The target is dynein light chain roadblock: MSEVEATLQRINGHTGVLGTIIVNDEGEPVRATTVCNKDGTPVEDQVGTVKQYAELIPQLAQMARNMVRDLDPGNDLNFLRIRSLHHEIMVHSDPEFTLIVIQNPEATE

The starting antibody Fv, with its heavy chain (HC) and light chain (LC) each numbered sequentially: VH: QVQLVQSGAEVKKPGASVKVSCKAFGYTFTKYNIHWVRQAPGQGLEWVGWILPLFGVTRYAQKFQGRVTMTRDTSISTAYMELSRLRSDDTAVYYCARDPANSMERLDSWGQGTMVTVSS VL: DIQMTQSPSSVSASVGDRVTIACQASQYISDELNWYQQRPGKAPQLLIYKASRLHSGVPSRFSGSGSGTDFTLTINSLQPEDFATYYCQQSRLSPWTFGGGTKLEIK

Predicted starting complex, target first:
């Protein structure tokens, strides 16, 4: 089992996780769990939803990384968290991939 | 298949402006940043700046700040670089090049270049 | 700004030779170093990214190594099409900066 697969399974087991997407260094989603609505039902357009996250999120993370390095050249982006009305999106950006975790912001432990 | 096609050569007088276009083919325009790099005759490569087409955000090398404007029109997959108050040392080939908008920053496809000549 | 110093500025070599080109950054850039080839009258083309990763379609006779501030491009068994100018470039901090270039000429 790859390190990536094991990490995906650990994340997916946490309460409130609605979906997990891994995007490669060419912007392609290479792994995705079923993305769910807050009620646990799958979103209708899985392919379109995953494609949207894979297009938008890595580009935003790149901007955030550049900002962190501009503020402090010896620093780097470790983690990006975005909270919207309906979701919390956690982003870990590695040179080889971008890990995207979609959560219910109202989830309890 | 991936291709960046630039507008034709320009001859300008000092003090004028030039606007170079870069039309993208064969890929999703908003998934890649567009950089502009110039090369004076017989010289090396010099980075001018970049634009993130999805968000329209730009960054310019300090040397060009105040004289360069980068824009894009996502509906026609085209990026633009405008350089104003031209002087003779702006004579160069101007290239556009794309960079994956992620953590693996590299210029993986280049336009053919646009020669801009500034002479009195 | 991060200054990139390439050496040598030119090198003469024969087909079949092995050539090594050095690139030094003025400060730490991790492995965020790219190599480009520019043939006369042509746009540059990406060879290596992230110091050592071969771009798609680039022959395996090209290799890159290094991390931190010191980097190397190696060309094994030169071919006629390899006679060009080579540039390194750092992508860690804006502005992106290039080395001065190394012109590889036929002996």
């Amino acid at each position: 089992m790859s390190e990536v697969e094991a990490t995906l399974q650990r994340i997916n087991g946490h309460t409130g996780v609605l979906g997990t997407i891994i995007v490669n260094d060419e912007g392609e989603p290479v792994r995705a769990t079923t993305v769910c609505n807050k009620d646990g039902t799958p979103v209708e357009d899985q392919v379109g939803t995953v494609k949207q996250y894979a297009e938008l999120i890595p580009q935003l993370a790149q901007m955030a990384r550049n900002m962190v390095r501009d503020l402090d050249p010896g620093n780097d982006l470790n983690f990006l968290r975005i909270r919207s009305l309906h979701h919390e999106i956690m982003v870990h950006s590695d040179p080889e991939f971008t890990l995207i975790v979609i959560q219910n912001p109202e989830a309890t432990e | 298949q991936v291709q960046l096609v630039q507008s034709g050569a320009e001859v300008k007088k000092p003090g004028a402006s030039v606007k170079v276009s870069c039309k993208a083919f064969g890929y999703t325009f908003t998934k890649y940043n567009i950089h502009w790099v110039r090369q004076a005759p017989g010289q090396g490569l010099e980075w001018v700046g970049w634009i993130l087409p999805l968000f329209g955000v730009t960054r310019y090398a300090q040397k060009f700040q105040g004289r360069v404007t980068m824009t894009r029109d996502t509906s026609i997959s085209t990026a633009y670089m405008e350089l104003s108050r031209l002087r003779s040392d702006d004579t160069a080939v101007y290239y556009c090049a794309r960079d994956p908008a992620n953590s693996m920053e590299r210029l993986d496809s280049w336009g053919q270049g646009t020669m801009v000549t500034v002479s009195s | 700004d991060i200054q990139m110093t390439q050496s040598p500025s030119s090198v003469s070599a024969s087909v079949g030779d092995r050539v090594t080109i050095a690139c030094q950054a003025s400060q730490y850039i991790s492995d965020e170093l790219n190599w480009y080839q520019q043939r006369p009258g042509k746009a540059p083309q990406l060879l290596i990214y992230k110091a050592s990763r071969l771009h798609s379609g680039v022959p395996s006779r090209f290799s890159g190594s290094g991390s931190g501030t010191d980097f190397t491009l190696t060309i094994n068994s030169l071919q006629p099409e390899d006679f060009a100018t080579y540039y390194c470039q750092q992508s860690r901090l804006s502005p992106w900066t290039f080395g001065g270039g190394t012109k590889l000429e036929i002996k």

All structures and effects on binding described here come from computational predictions, not measurements.

The first mutant combines HC p.Lys31Arg in CDR-H1 with HC p.Glu105Asp in CDR-H3. The starting Fv cannot be placed reliably on the target, so the old residues have no assignable contacts. The mutant ranks far better and becomes the parent, the design on which further mutations are made. HC Arg31 forms a salt bridge with target Glu28, while HC Asp105 makes no consistent contact. Both mutations keep their charge and alter their reach, and this comparison cannot divide the credit.

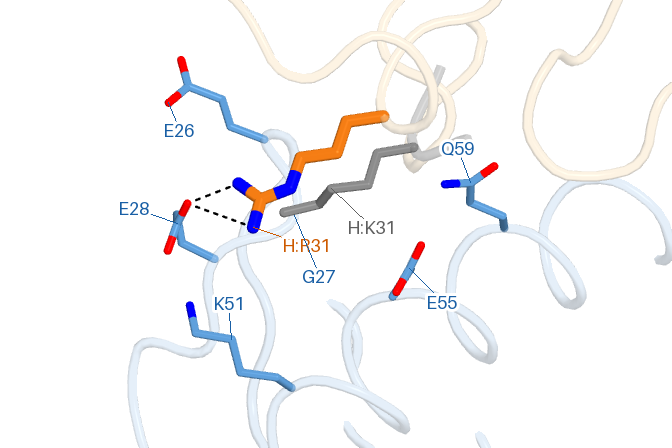
HC p.Lys31Arg, with the old side chain in gray, the new one in orange, and target residues including Glu28 and Glu55 in blue. Each close-up shows one of several predicted models, with close polar atoms joined by dashes; only those that persist from model to model count as bonds in the text.

Next, HC p.Asn102Phe is paired with LC p.Arg92Gln in CDR-L3. HC Asn102 lies against target Asp25 and Pro58 and hydrogen-bonds to Asn24 and Gln62. LC Arg92 forms a salt bridge with target Asp76 and hydrogen bonds with Arg69, Pro73 and Asn75. Predicted affinity decreases sharply, and the parent stays. The mutant has no dependable binding pose. Crowding by the phenyl ring, loss of the arginine's interactions, or both could be responsible.

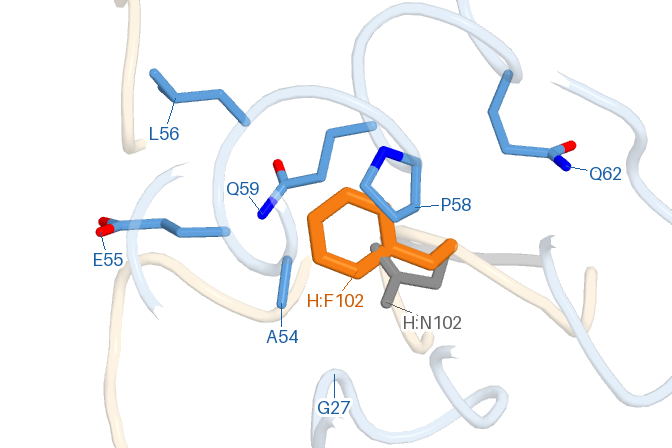
HC p.Asn102Phe, laid onto the parent's pose, with target Pro58, Gln59 and Gln62.

In CDR-H2, HC p.Leu52Asn replaces a leucine resting on target Met63. The modelled interface improves, and this mutant is the new parent. The asparagine still touches Met63 and adds a hydrogen bond to target Gln59, while HC Phe55 gains contact with target Leu56. An amide of about leucine's size probably suits a site with both nonpolar and polar neighbours.

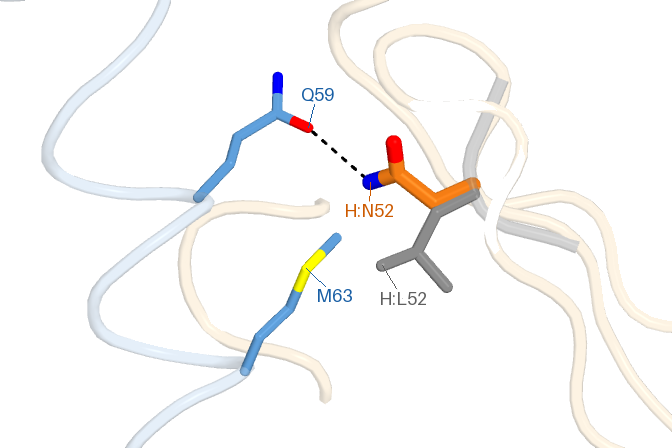
HC p.Leu52Asn with target Gln59 and Met63.

HC p.Asn102Ser and LC p.Leu93Thr shorten the asparagine beside target Asn24, Asp25 and Pro58 and a leucine lying against target Arg69. The pair ranks about level with the parent and is not kept. HC Ser102 retains only the backbone hydrogen bond to target Gln62, and LC Thr93 has no lasting contact. HC Ser103 now engages target Asp25, so gains and losses may cancel.

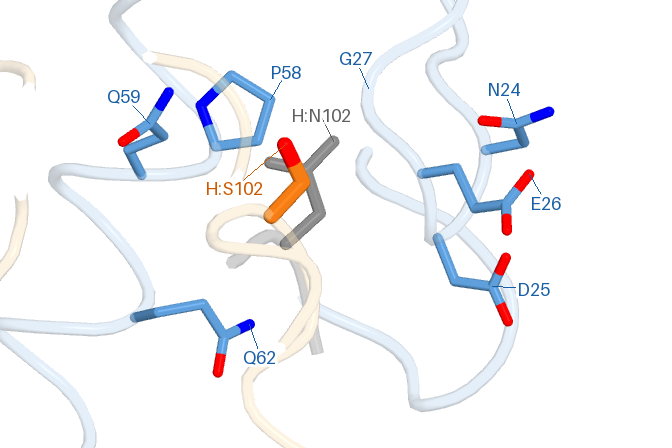
HC p.Asn102Ser with target Asn24, Asp25, Pro58 and Gln62.

HC p.Ser103Gly removes the side chain of a residue that only grazes target Asp25, Gln62 and Arg65. The mutation is predicted to be harmful and is dropped. Glycine makes similarly faint contact, but the hydrogen bonding to target Gln62 shifts from HC Asn102 to HC Asn33, Pro100 and Ala101. The added flexibility may let CDR-H3 settle into a less favourable shape.

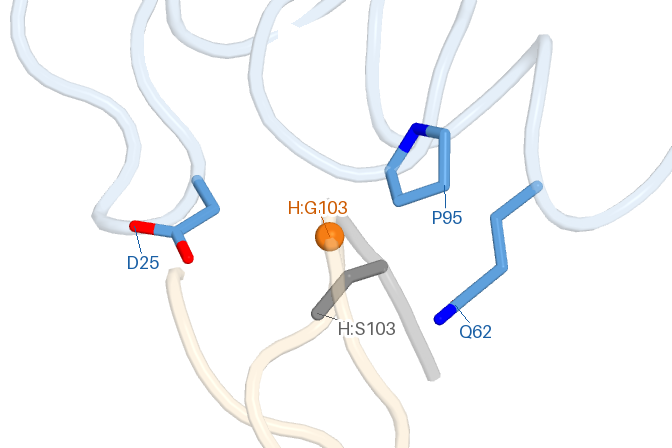
HC p.Ser103Gly with target Asp25, Gln62 and Pro95.

HC p.Tyr32Lys changes a CDR-H1 tyrosine with no persistent contact to the target. This mutant ranks far worse, leaving the parent in place. The lysine forms a salt bridge with target Glu26 and a hydrogen bond to the Asp25 backbone, but HC Asn102 loses its bond to target Gln62 and LC Arg92 its bridge to target Asp76. The ring may support the binding loops from within the antibody, a role that a new salt bridge would not replace.

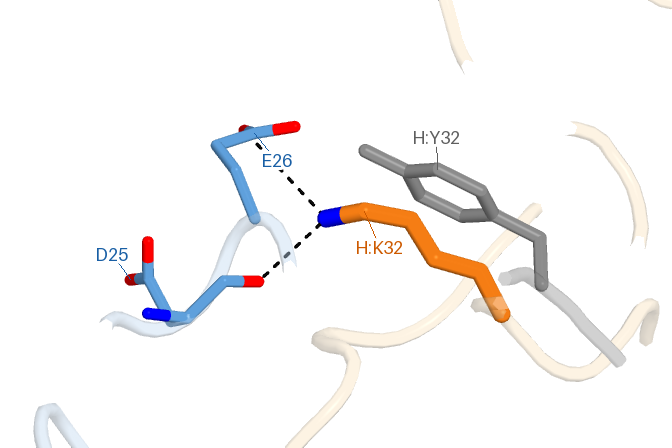
HC p.Tyr32Lys with target Asp25 and Glu26.

HC p.Thr30Arg alters a residue whose backbone hydrogen-bonds to target Gln59. Predicted affinity is essentially unchanged, so threonine stays. The arginine keeps that bond and adds packing and a salt bridge with target Glu55. The cost of desolvating and ordering a long, charged side chain may use up what the ion pair offers.

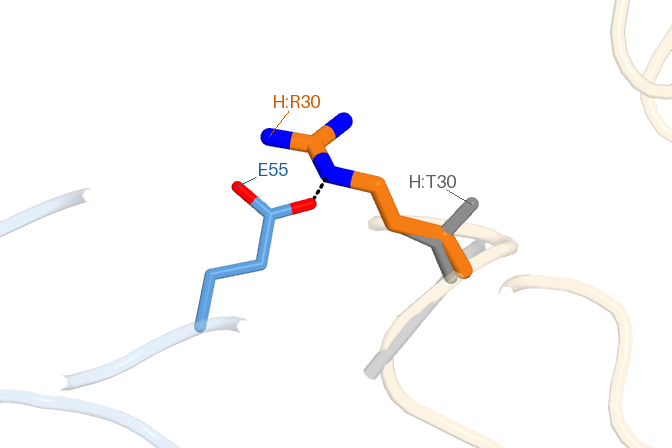
HC p.Thr30Arg with target Glu55.

HC p.Asn102Ala trims away the amide that bonds to the backbone of target Asn24, beside Asp25 and Pro58. The mutant is predicted to bind more tightly and takes over as parent. Alanine keeps only the backbone bond to target Gln62, but hydrogen bonds appear from HC Thr30 to target Glu55, HC Arg31 to target Gly27, and HC Ser103 to target Asp25. A smaller residue seems to let its neighbours fit better.

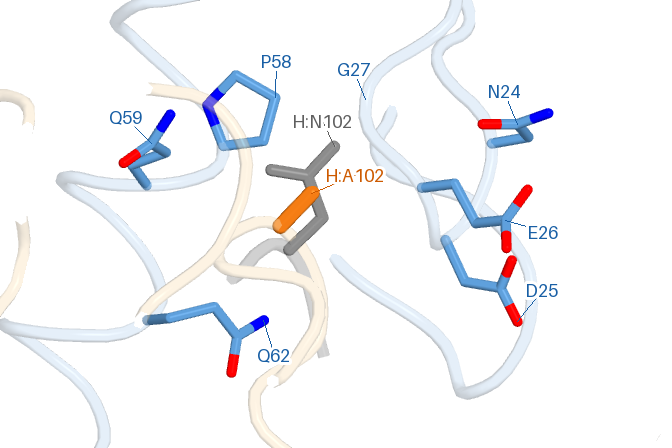
HC p.Asn102Ala with target Asn24, Asp25, Pro58 and Gln62.

At the same position, HC p.Ala102Tyr puts an aromatic ring where alanine offers just its backbone bond to target Gln62. The modelled interface deteriorates, and alanine is retained. The tyrosine spreads over target Glu26, Gly27, Glu55, Pro58 and Gln59 and bonds to the Glu55 backbone, yet HC Thr30 and Arg31 lose their recently gained hydrogen bonds. The ring probably makes its contacts at the expense of CDR-H1.

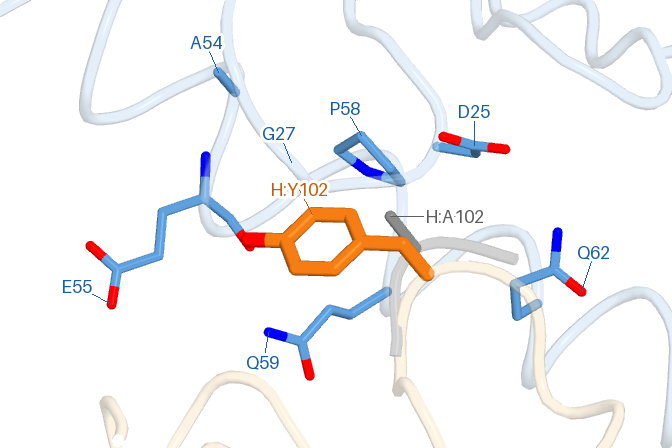
HC p.Ala102Tyr with target Gly27, Glu55, Pro58 and Gln59.

HC p.Ser103Tyr enlarges a serine that now sits against target Asp25 and hydrogen-bonds with both Asp25 and Arg65. Predicted binding is much weaker, and the mutant is set aside. The tyrosine touches target Asp25 and Pro95, with its hydrogen bonds going instead to the backbones of Glu96 and Phe97. HC Arg31 loses its bond to target Gly27. Since glycine also fares poorly, this position appears to suit a small polar side chain.

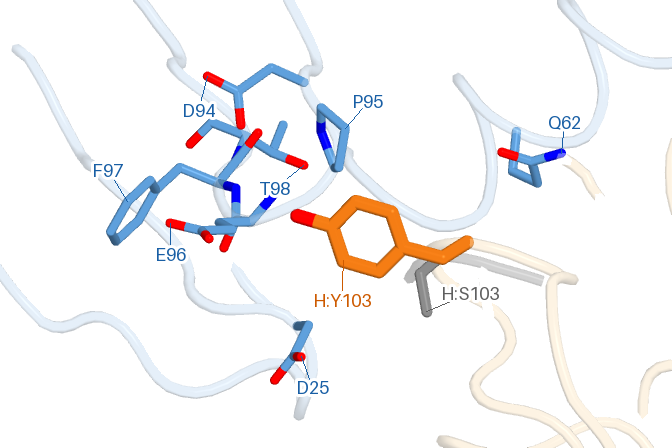
HC p.Ser103Tyr with target Asp25, Pro95, Glu96 and Phe97.

In CDR-L1, LC p.Glu32Asp shortens the acid that pairs with target Arg69. The change is predicted to be harmless but brings no gain, and it is not carried forward. Aspartate makes the same salt bridge, suggesting that either length can deliver the charge.

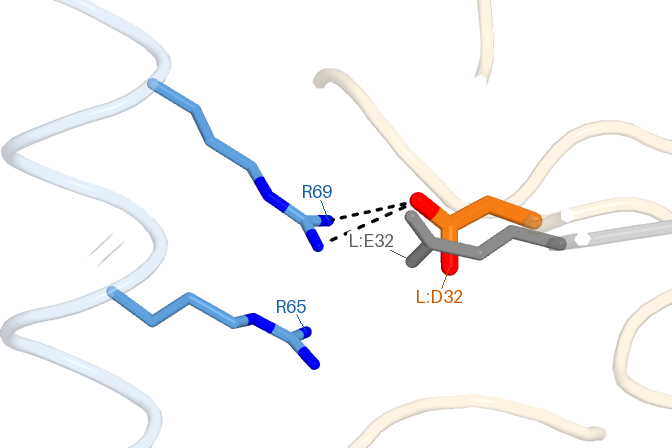
LC p.Glu32Asp with target Arg65 and Arg69.

HC p.Pro100Tyr replaces a CDR-H3 proline that lightly brushes target Asp25 and Glu26. It ranks worse, so proline remains. The tyrosine lies along target Asp25 to Gly27 and bonds to the Gly27 backbone, while HC Arg31, Ala102 and Ser103 lose their bonds to target Gly27, Gln62 and Asp25, respectively. Added bulk or the loss of proline's rigidity could explain the disturbance.

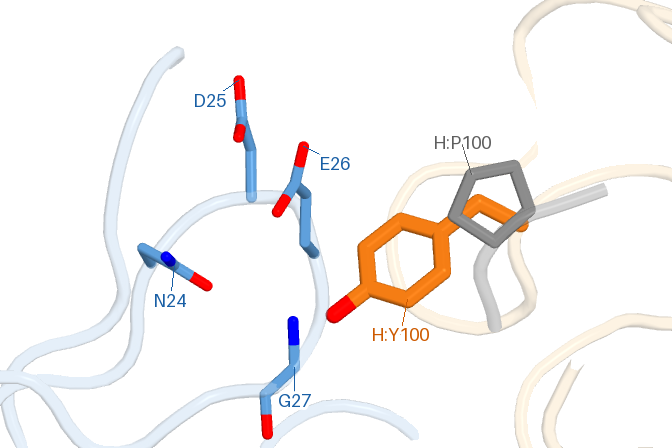
HC p.Pro100Tyr with target Asn24, Asp25, Glu26 and Gly27.

HC p.Ala102Trp comes together with HC p.Arg106Lys. The alanine bonds through its backbone to target Gln62, and the arginine forms salt bridges with target Asp25 and Glu26. Predicted affinity decreases, and neither mutation is kept. Tryptophan holds the Gln62 bond and contacts target Asp25 to Gly27, but lysine finds no stable partner and HC Ser103 lets go of target Asp25. Crowding and the lost salt bridges are both plausible causes that cannot be separated here.

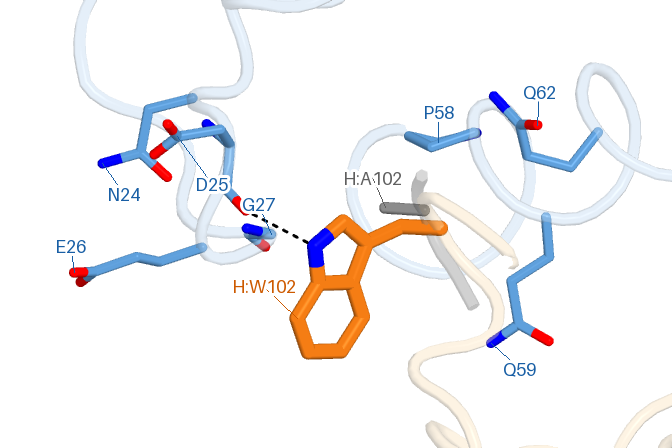
HC p.Ala102Trp with target Asp25, Glu26, Gly27 and Gln62.

HC p.Arg31Lys restores the starting residue where arginine touches target Glu55 and bonds to the Gly27 backbone. The ranking hardly moves, and the parent keeps arginine. Lysine preserves the Gly27 bond and forms a salt bridge with target Glu28. Either base seems to serve, which hints that HC p.Glu105Asp mattered more in the first mutant, although the background has since changed.

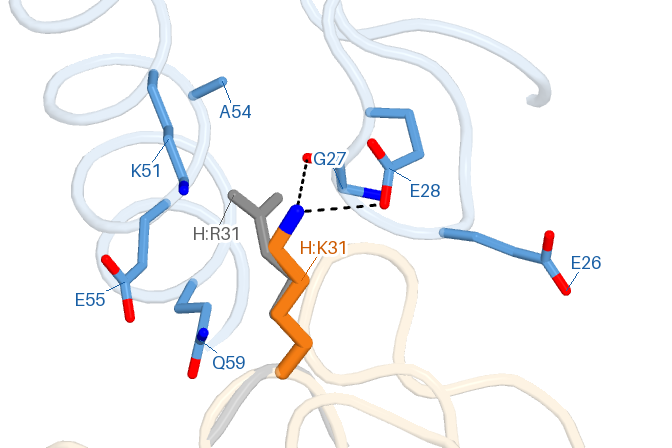
HC p.Arg31Lys with target Gly27, Glu28 and Glu55.

HC p.Asp108Glu lengthens an acid lying close to the like-charged target Glu26. The predicted effect is neutral, and aspartate stays. Glutamate also sits near Glu26, so any repulsion presumably persists.

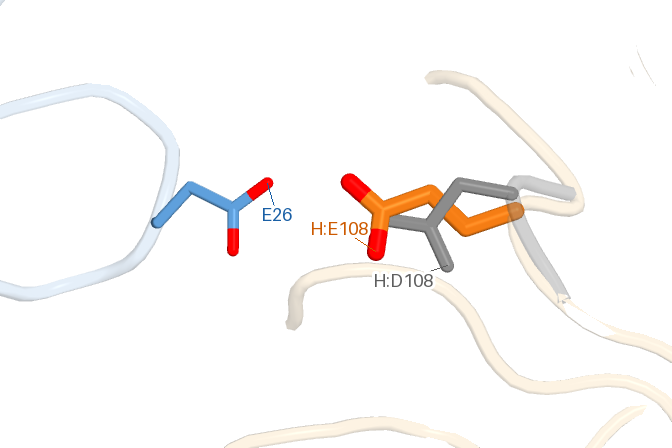
HC p.Asp108Glu with target Glu26.

LC p.Arg92Glu reverses the charge of a residue that lies against target Arg69, bonds to the backbones of Pro73 and Asn75, and pairs with Asp76. The modelled interface deteriorates severely, and the parent stands. Glutamate gains a salt bridge with target Arg69 but gives up the Pro73 to Asp76 loop, and LC Glu32 loses its own bridge to target Arg69. A carboxylate cannot donate hydrogen bonds to backbone carbonyls, and arginine's hold on that loop probably outweighs the cost of a positive neighbour.

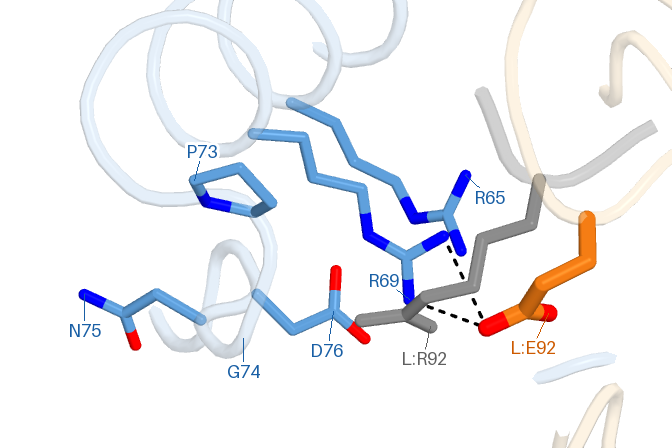
LC p.Arg92Glu with target Arg69, Pro73, Asn75 and Asp76.

HC p.Ala102Ser adds a hydroxyl to the residue whose backbone bonds to target Gln62. The mutant is predicted to bind about as tightly as the parent, which is retained. Serine makes the same bond and nothing more, consistent with small size being what counts here.

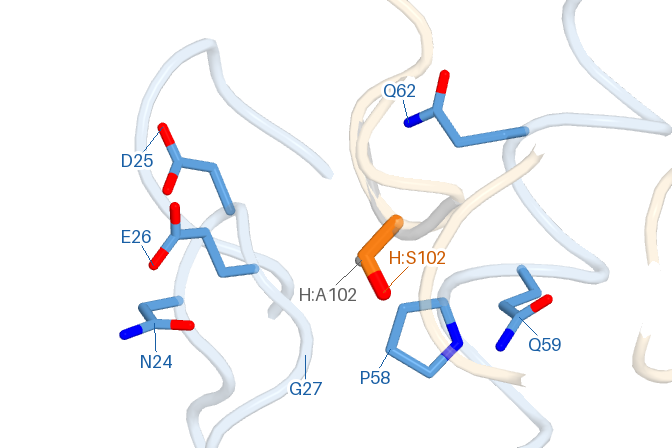
HC p.Ala102Ser with target Asp25, Pro58 and Gln62.

The best design overall carries HC p.Lys31Arg, p.Leu52Asn, p.Asn102Ala and p.Glu105Asp, with the LC unchanged. It ranks far better than the start and has a confidently predicted interface.

Its sequence is: VH: QVQLVQSGAEVKKPGASVKVSCKAFGYTFTRYNIHWVRQAPGQGLEWVGWINPLFGVTRYAQKFQGRVTMTRDTSISTAYMELSRLRSDDTAVYYCARDPAASMDRLDSWGQGTMVTVSS VL: DIQMTQSPSSVSASVGDRVTIACQASQYISDELNWYQQRPGKAPQLLIYKASRLHSGVPSRFSGSGSGTDFTLTINSLQPEDFATYYCQQSRLSPWTFGGGTKLEIK

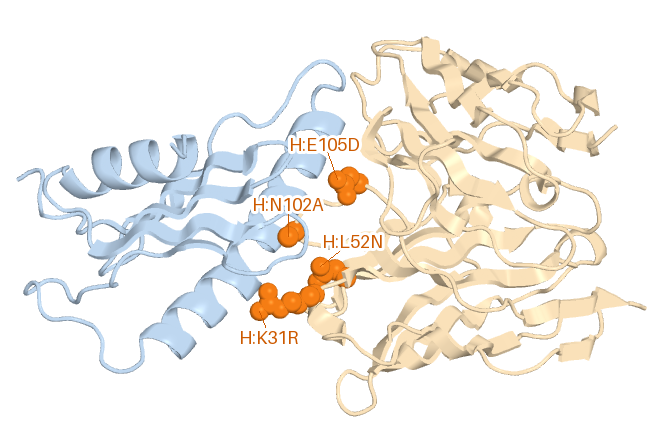
The whole final complex, with the target in pale blue, the binder in pale orange, and side chains that differ from the start as orange spheres.

The predictions favor a binder that covers the target's helical face from Glu55 to Asp70 and holds the loops beside it. On the helix, hydrophobic HC Leu54, Phe55 and Val57 cover the patch around target Leu56 and Met63, while polar HC Thr30 and Asn52 bond to target Glu55 and Gln59. CDR-H3 meets target Gln62 and Arg65 largely through its backbone, and does best with alanine or serine at HC 102, serine at HC 103 and proline at HC 100. Aspartate at HC 105 may also help, though its contacts do not explain why.

Around this centre, the models favor complementary charges: arginine or lysine at HC 31 near target Gly27 and Glu28, either acid at LC 32 for target Arg69, and especially arginine at LC 92 for the target's Pro73 to Asp76 loop. HC Arg106 pairs with target Asp25 and Glu26, HC Arg59 with target Asp70, and LC Arg53 with target Glu96, though none of these is tested alone.

The predictions disfavor aromatic bulk at HC 100, 102 and 103, glycine at HC 103, lysine in place of HC Tyr32, and an acid at LC 92. On this surface, a side chain that gains contacts while its neighbours lose theirs tends to lower predicted affinity.